The target is a DUF4352 domain-containing protein from Varibaculum.

Target sequence: MPVDSKEEKTDQVGDKYLLVTVTYKNTGSEPVDYNEFDWKQTSDSGNMKDPEIPVLDEEPLGDGSLKAGGTVTGIVPVKPEAASISYFANIIDKEAVATWLLK

Starting binder sequence: SNPYAFRSKHEVDGIAYTIKAVIIDDVARMEYVYLIDGKEVTLESVIDLESPIENDEELEELKAVIQEHAVEKLDAYLAAQ

This is the structural model for those sequences.
Amino acid sequence: MPVDSKEEKTDQVGDKYLLVTVTYKNTGSEPVDYNEFDWKQTSDSGNMKDPEIPVLDEEPLGDGSLKAGGTVTGIVPVKPEAASISYFANIIDKEAVATWLLK
Amino acid sequence: SNPYAFRSKHEVDGIAYTIKAVIIDDVARMEYVYLIDGKEVTLESVIDLESPIENDEELEELKAVIQEHAVEKLDAYLAAQ
């Protein structure tokens, strides 16, 4: 696996968002792309949606290219009531690679 | 070609805003979030492309078009208030 992700739960920012810190680590020998919209939040009712896009000072994960051996850490904002966050291999995949519980 | 998605942060006339765009095939779907008087206002839009985006240079050109569109939508929203 050329990408390694780590979820860290952060306290709610204001009344609107939970800021989840994720880390990509490229353990492979080729560049890999990363994208904050490879992540989805899921509610207790099972509703899945893209991350929130607040107008905040904090730097979101965004998107980019990660050199072999490289690491990037960034924020994926979600609703404070989100039950889980999932990582997908790309923005159109229907099956998660991994899921982390937030509650 | 490959799907593209990005977020970018901007400011115009003292109003901070965020653009989300997801481009799949020949359709770009956007969400614009503006911070107006301490409240977030969300507007959505769709742009049909004449052809799918094939490379980073075309994506950068589209990003500029989307940013201009986000300002146009903001101006229209403010004028209607």

All structures and binding effects described here come from computational prediction, and none has been measured.

With A16I+E31R installed, the binder is predicted to be far inferior to the starting design. Originally, binder A16 in strand 2 only grazes target V55, while binder E31 in strand 3 rests against target I53. The variant cannot be placed on the target with confidence, so there are no new contacts to read. Both side chains grow and one reverses its charge, and either change could be responsible. The starting sequence remains the working design.

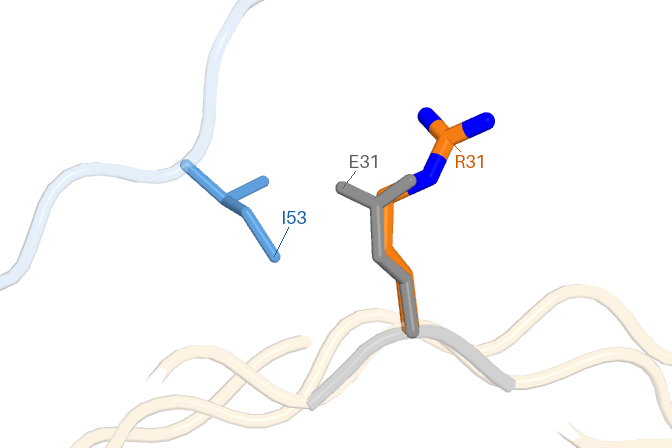
E31R laid onto the earlier design's pose beside target I53, with the old side chain in gray, the new one in orange and target residues in blue. Only one of the repeated predictions is pictured each time, with dashes for its possible hydrogen bonds; the text goes by what most predictions agree on, which may be fewer bonds.

From what the model says, K9R+K20R likely diminishes binding. In strand 1, binder R9 keeps the lysine's hydrogen bond to the backbone of target L56. In strand 2, binder R20 keeps the salt bridge to target D50 and the contacts with target F37 and I53, but fits less closely against D50. Binder T18 also loses contact with target I53. The charges are unchanged, which suggests that arginine's broader tip is the difficulty at one or both sites.

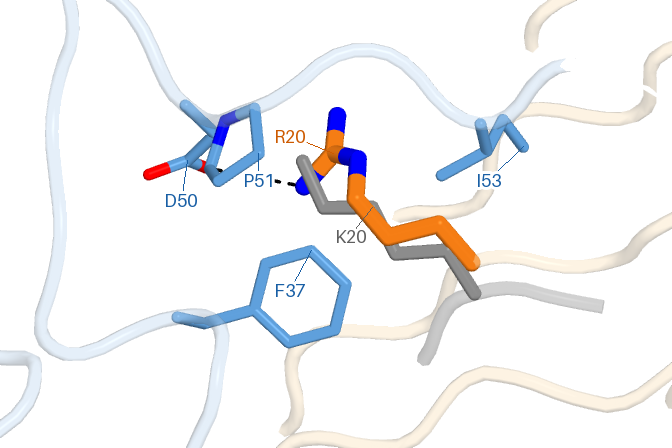
K20R with target F37, D50, P51 and I53.

A16L+T18S+E40L+I53V, compared with the working design, produces looser predicted binding. Binder L16 only brushes target V55 and L56. Binder S18 trades the threonine's contact with target I53 for a hydrogen bond to the backbone of target P54. In strand 4, binder L40 meets target V13 but cannot make the glutamate's hydrogen bond to target Y17. The binder's own position 53, in a loop, has no lasting contact before or after. The lost bond is a plausible cost, though it is not tested alone.

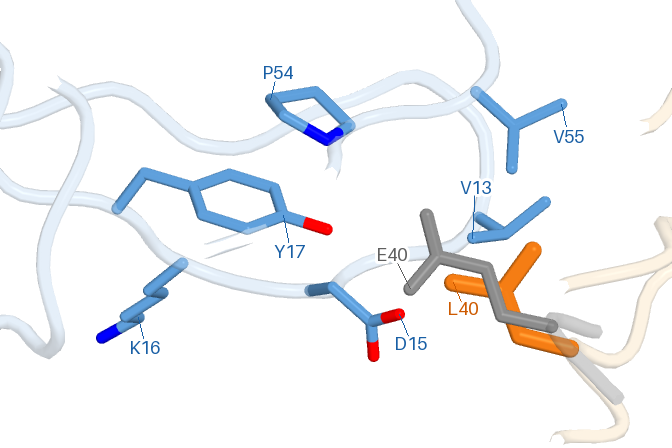
E40L with target V13, D15, Y17 and V55.

A5G+F6I likely makes the binder much looser, and no reliable complex emerges. In the working design, A5 in strand 1 forms a backbone hydrogen bond to target N35 and nestles against target F37 and I91, while binder F6 skims target F37 and D63. Glycine removes the methyl group and makes a strand more flexible, which could undermine that backbone bond. The replacement at position 6 may contribute too.

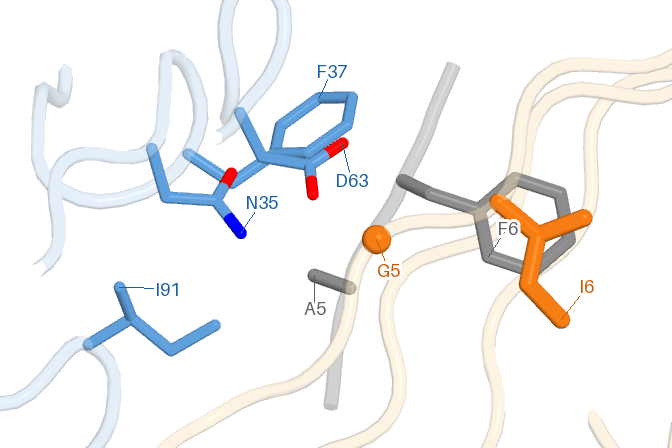
A5G+F6I with target N35, F37, D63 and I91.

For the A5S+E31D variant, the predicted verdict is a severely impaired binder. Its position on the target is uncertain, so we reason from the old contacts. Serine would bring a hydroxyl to the nonpolar surface of target F37 and I91, and aspartate would shorten the side chain that reaches target I53. Both could make a poorer match to hydrophobic neighbors.

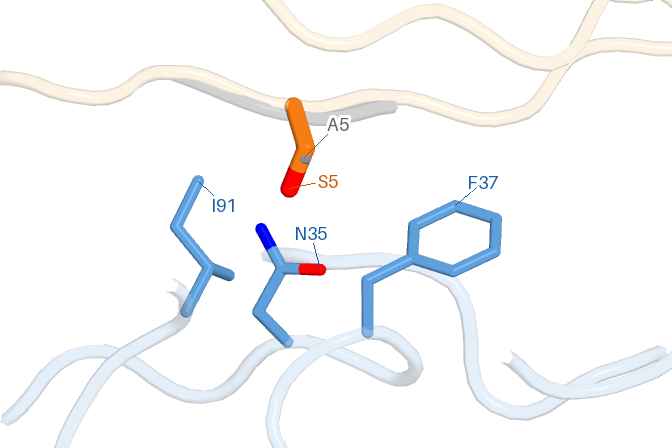
A5S laid onto the earlier design's pose, with target N35, F37 and I91.

Binding after R7H+A16K is predicted to be stronger. Binder R7, in strand 1, had a salt bridge to target E36 and a hydrogen bond to the backbone of target E52. H7 instead hydrogen-bonds to target E36 and E59, while still lying against E36, F37, I53 and P60. The long side chain of binder K16 reaches target L56, and its charge may suit the acidic loop just beyond.

Nearby, binder T18 gains contact with target V55 and binder L35 with target L56, and binder K9 moves its backbone partner from target L56 to P54. Binder V33 leaves target I53, and binder E40 loses its bond to target Y17. The two replacements share the credit, and this variant becomes the working design.

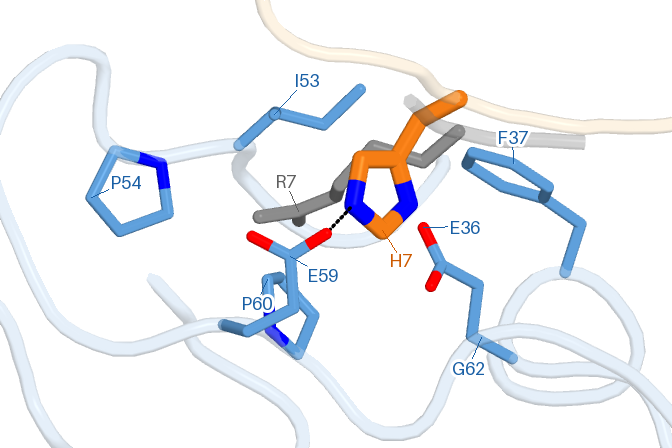
R7H with target E36, F37, I53, E59 and P60.

With P3V+T18S+E40Q+E68Q installed, the binder is expected to be superior again. Binder E40 sat near the like charge of target D15. Neutral Q40 removes that repulsion and restores the hydrogen bond to target Y17. Binder S18 hydrogen-bonds to the backbone of target I53 and P54, although it gives up the threonine's contact with V55. In strand 1, binder V3 covers target I91 and I92 as proline did, and Q68 in the binder's helix makes no steady contact.

Binder K9 returns to the backbone of target L56, binder K16 shifts to target Q12 and V55, and binder H7 loses its bond to target E59. Charge relief at position 40 is an attractive explanation, but it is not isolated. All four replacements are carried forward.

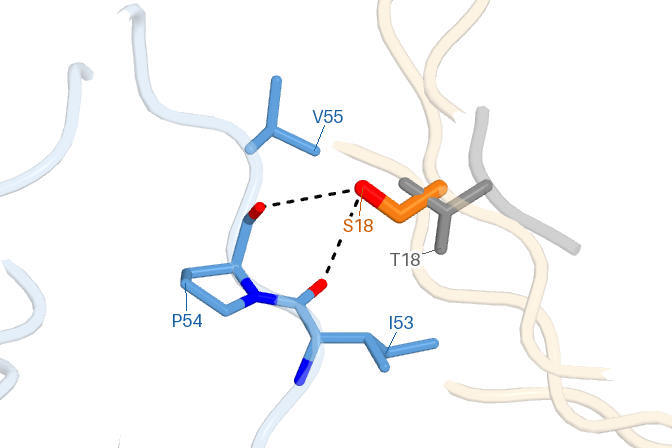
T18S with target I53, P54 and V55.

The model suggests that V3L+K20Q greatly diminishes binding, and it finds no dependable arrangement of the two proteins. Glutamine cannot reproduce the salt bridge from binder K20 to target D50, which may be the main loss. Leucine could also fit target I91 and I92 less well than binder V3 does.

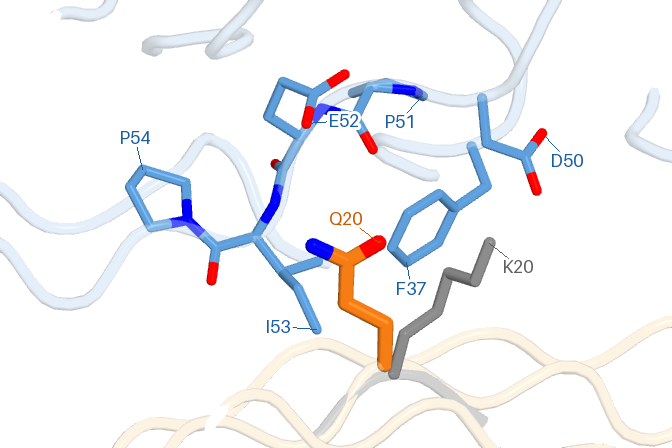
K20Q laid onto the earlier design's pose, with target F37, D50 and I53.

Y17F+E31L yields looser predicted binding than the working design. Binder position 17, in strand 2, only grazes target V55 with either ring. Binder L31 makes fuller contact with target I53 than the glutamate does at this stage. The contacts therefore do not explain the decline, and added hydrophobic contact is no guarantee of a gain.

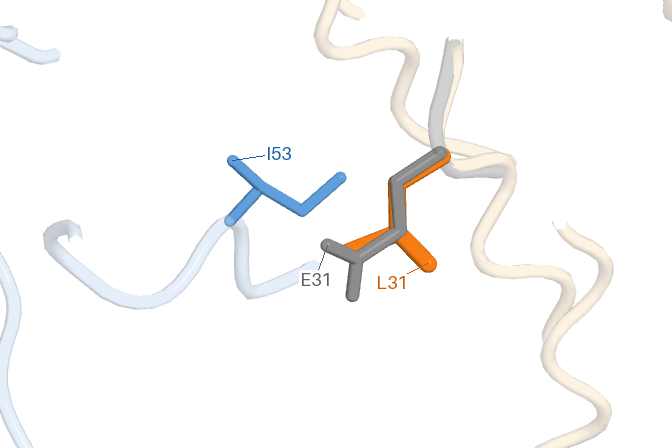
E31L beside target I53.

Y17F+S18T likely leaves the binder neither tighter nor looser. Binder F17 remains marginal to the interface. Binder T18 keeps the hydrogen bond to the backbone of target I53 and exchanges the one to P54 for contact with V55, while binder K16 loses target Q12. Either small hydroxyl side chain seems acceptable at position 18. Since Y17F appears tolerated here, E31L is the likelier cause of the previous decline. The working design keeps Y17 and S18.

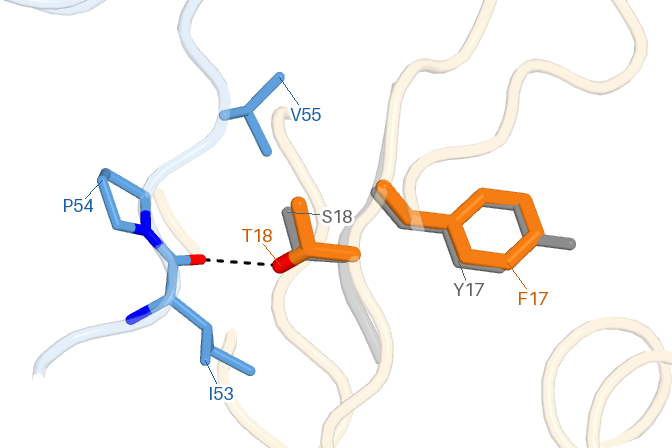
Y17F+S18T with target I53, P54 and V55.

The computed verdict on K20R+G38A is a badly impaired binder. Binder R20 still lies against target F37 and I53, but now hydrogen-bonds to the backbone of target P51 and forms no salt bridge with D50. Binder A38, in a loop, skims target V13 just as glycine did, and binder L35 takes over from K16 against target Q12. Arginine again seems a poor stand-in for lysine, although removing a loop glycine could also strain the binder.

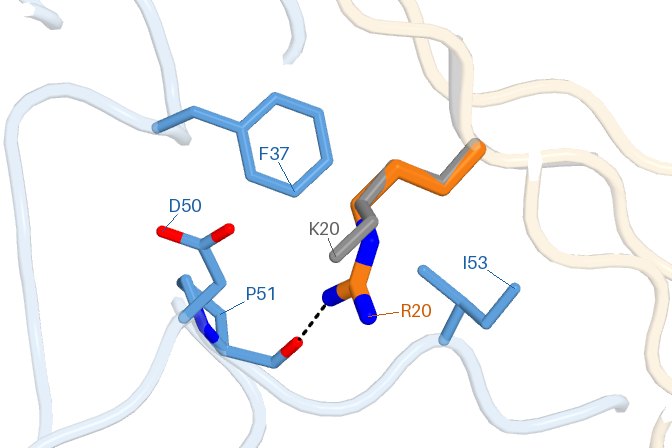
K20R with target F37, D50, P51 and I53.

Modelled binding after A5L+S18L is much weaker, with no trustworthy placement on the target. Binder A5 sits close enough to bond to target N35 through its backbone, so leucine may not have room. Leucine at binder position 18 removes the hydroxyl that bonds to the backbone of target I53 and P54. Both sites may need small residues.

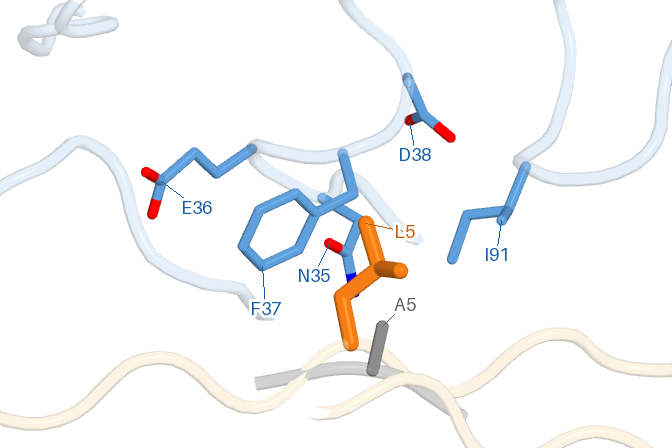
A5L laid onto the earlier design's pose, with target N35, F37 and I91.

With V3F+F6M+I24W+V33Y installed, the binder is predicted to be greatly inferior. Binder F3 retains target I91 but loses I92, and W24 in strand 2 also loses the isoleucine's contact with I92. Binder M6 remains peripheral, and Y33 in strand 3 meets target I53 as valine did. Binder Y4 gains a hydrogen bond to target D63 and binder K9 gains contact with D57, but K9 loses its bond to the backbone of target E58, and binder K16 leaves target Q12 and V55. The large rings seem to fit the patch around I92 less well than compact, branched side chains.

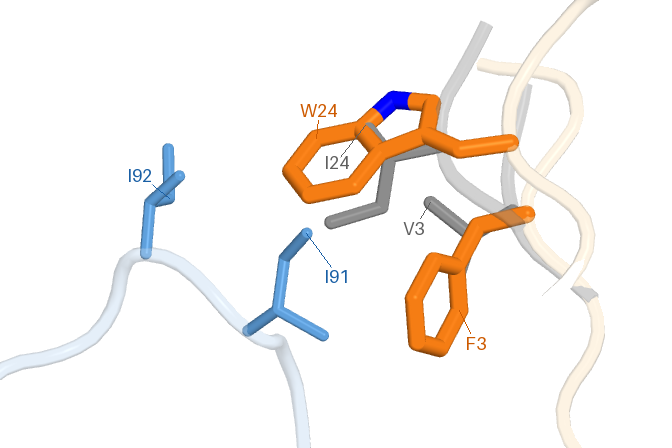
V3F+I24W with target I91 and I92.

According to the model, E31A+V33T+L35D+Q40P likely weakens binding sharply. The binder adopts a different pose, in which its A31 merely brushes target I92 and its T33, D35 and P40 have no stable contacts. Gone are binder V33 against target I53, binder L35 against target V13 and V55, and the bond from binder Q40 to target Y17. Making strand 3 more polar probably spoils its match to this hydrophobic surface, and proline may distort strand 4.

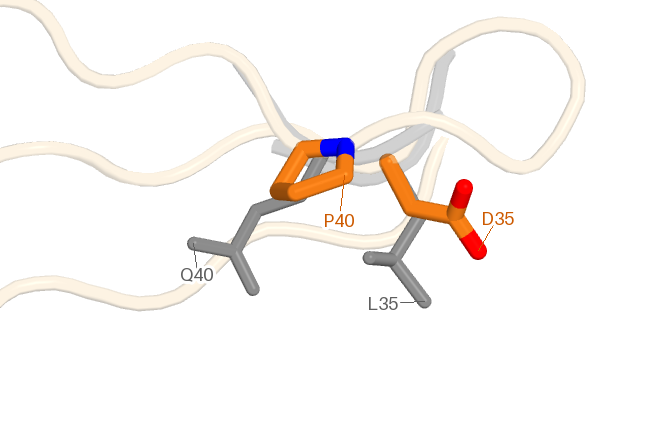
L35D+Q40P, with the old binder laid onto the new pose and no target residue near enough to draw.

Compared with the working design, E31H+Q40M gives far looser predicted binding. Binder H31 only skims target I53, like the glutamate. Binder M40 lies against target D11, V13 and V55 but lacks the hydrogen bond to Y17, and binder S18 loses its bond and contact with target I53. New interactions, including a salt bridge from binder K16 to target D57, do not appear to compensate. As with leucine, a nonpolar residue at position 40 may leave the target's polar groups poorly served.

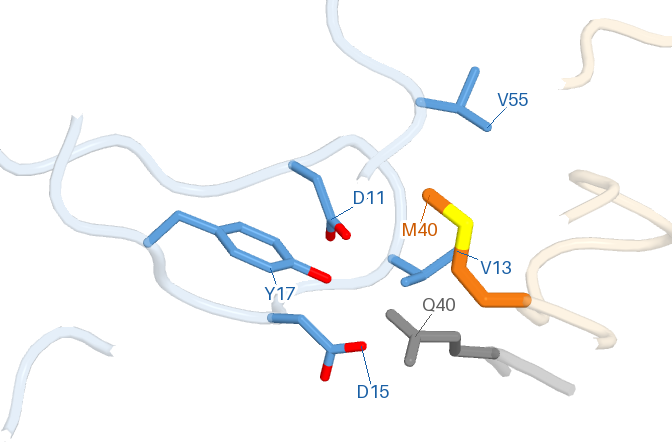
Q40M with target D11, V13, D15, Y17 and V55.

H7L+V22I likely makes the binder tighter. Binder L7 gives up the histidine's hydrogen bond to target E36 and its contacts with E36 and P60, keeping F37 and I53. In strand 2, binder V22 scarcely reached target I91, whereas the longer I22 rests against F37. Binder K20 gains closer contact with target D50 and binder E31 with target I53, while binder K16 leaves target Q12 and V55 and binder K9 loses a bond to the backbone of target D57. Better hydrophobic cover of F37 may outweigh the lost polar contacts. Both replacements enter the working design.

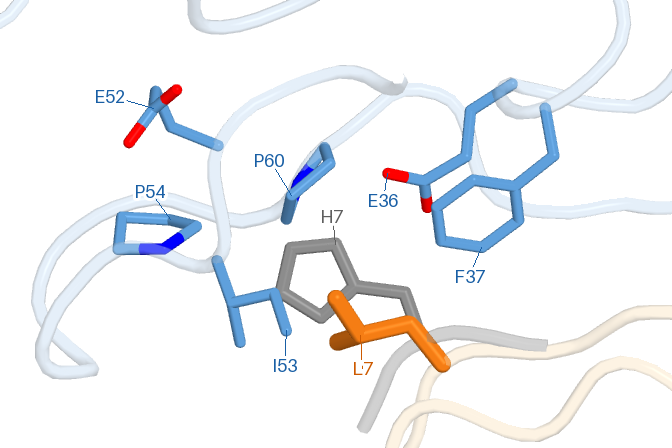
H7L with target E36, F37, I53 and P60.

For K9R+K20R+L35I+Q40P, the expected verdict is a heavily impaired binder, and its placement is unresolved. In the working design, K9 bonds to the backbone of target L56 and E58 and forms a salt bridge with E59. Binder K20 pairs with target D50, and binder Q40 hydrogen-bonds to target D11, D15 and Y17. The variant alters all these polar anchors, along with the lightly engaged binder L35, so no single cause can be assigned.

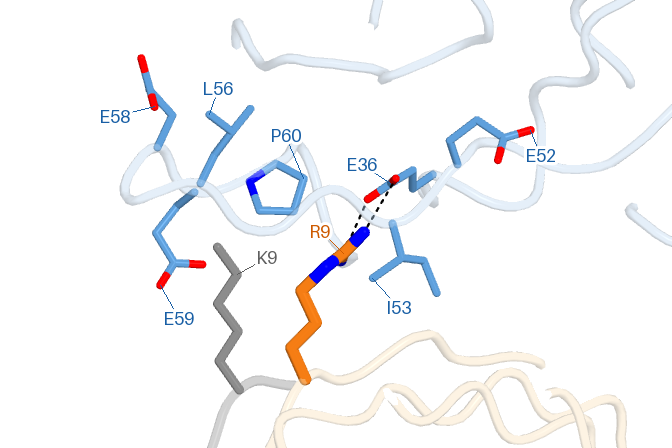
K9R with target L56, E58, E59 and P60.

Predicted binding after S1M+K9Y is much weaker, and no convincing complex forms in the model. Binder S1, at the chain's start, hardly reaches target I92, so position 9 is the likelier cause. Tyrosine has neither lysine's charge for target E59 nor its flexible reach to the backbone of L56 and E58.

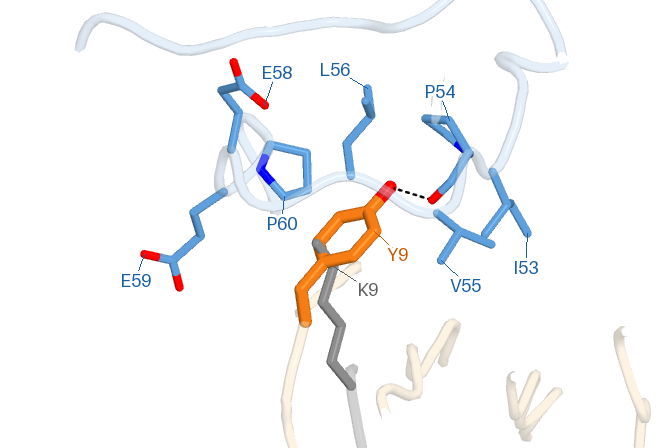
K9Y with target L56, E58, E59 and P60.

The best design overall carries P3V+R7L+A16K+T18S+V22I+E40Q+E68Q and is predicted to bind far better than the starting binder.

Final binder sequence: SNVYAFLSKHEVDGIKYSIKAIIIDDVARMEYVYLIDGKQVTLESVIDLESPIENDEELEELKAVIQQHAVEKLDAYLAAQ

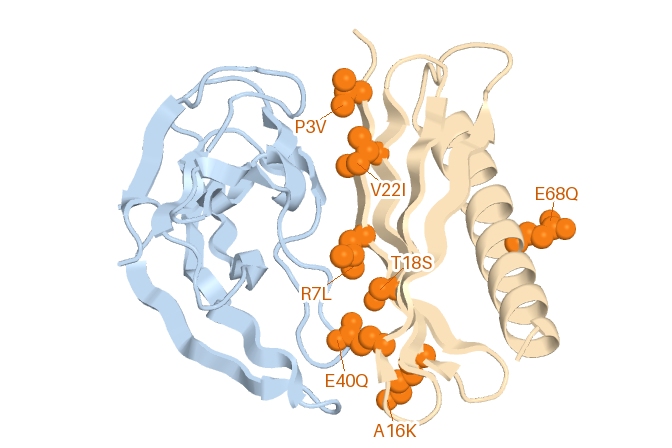
The final complex, with the target in pale blue, the binder in pale orange and side chains that differ from the start as orange spheres.

For this target, the predictions favor compact hydrophobic side chains over its exposed nonpolar residues. Binder A5, L7 and I22 gather around target F37, binder L7 and V33 meet target I53, and binder V3 and I24 cover the patch at target I91 and I92. Alanine is favored at position 5, where the backbone bonds to target N35, and serine or threonine at position 18. Glutamate at binder position 31 also rests against target I53, and every variant that replaces it fares worse, for reasons the contacts leave unclear.

The target's acidic residues appear to want well-fitted polar partners: lysine at binder position 9 for the loop from L56 to E59, lysine at 20 for D50, and neutral glutamine at 40 for D11, D15 and Y17. The predictions argue against exchanging those lysines, even for arginine, and against acidic, nonpolar or proline residues at 40. They also disfavor large rings at 3 and 24 and polar residues at 33 and 35. Because the replacements were all made in combination, these preferences for individual positions remain inferences.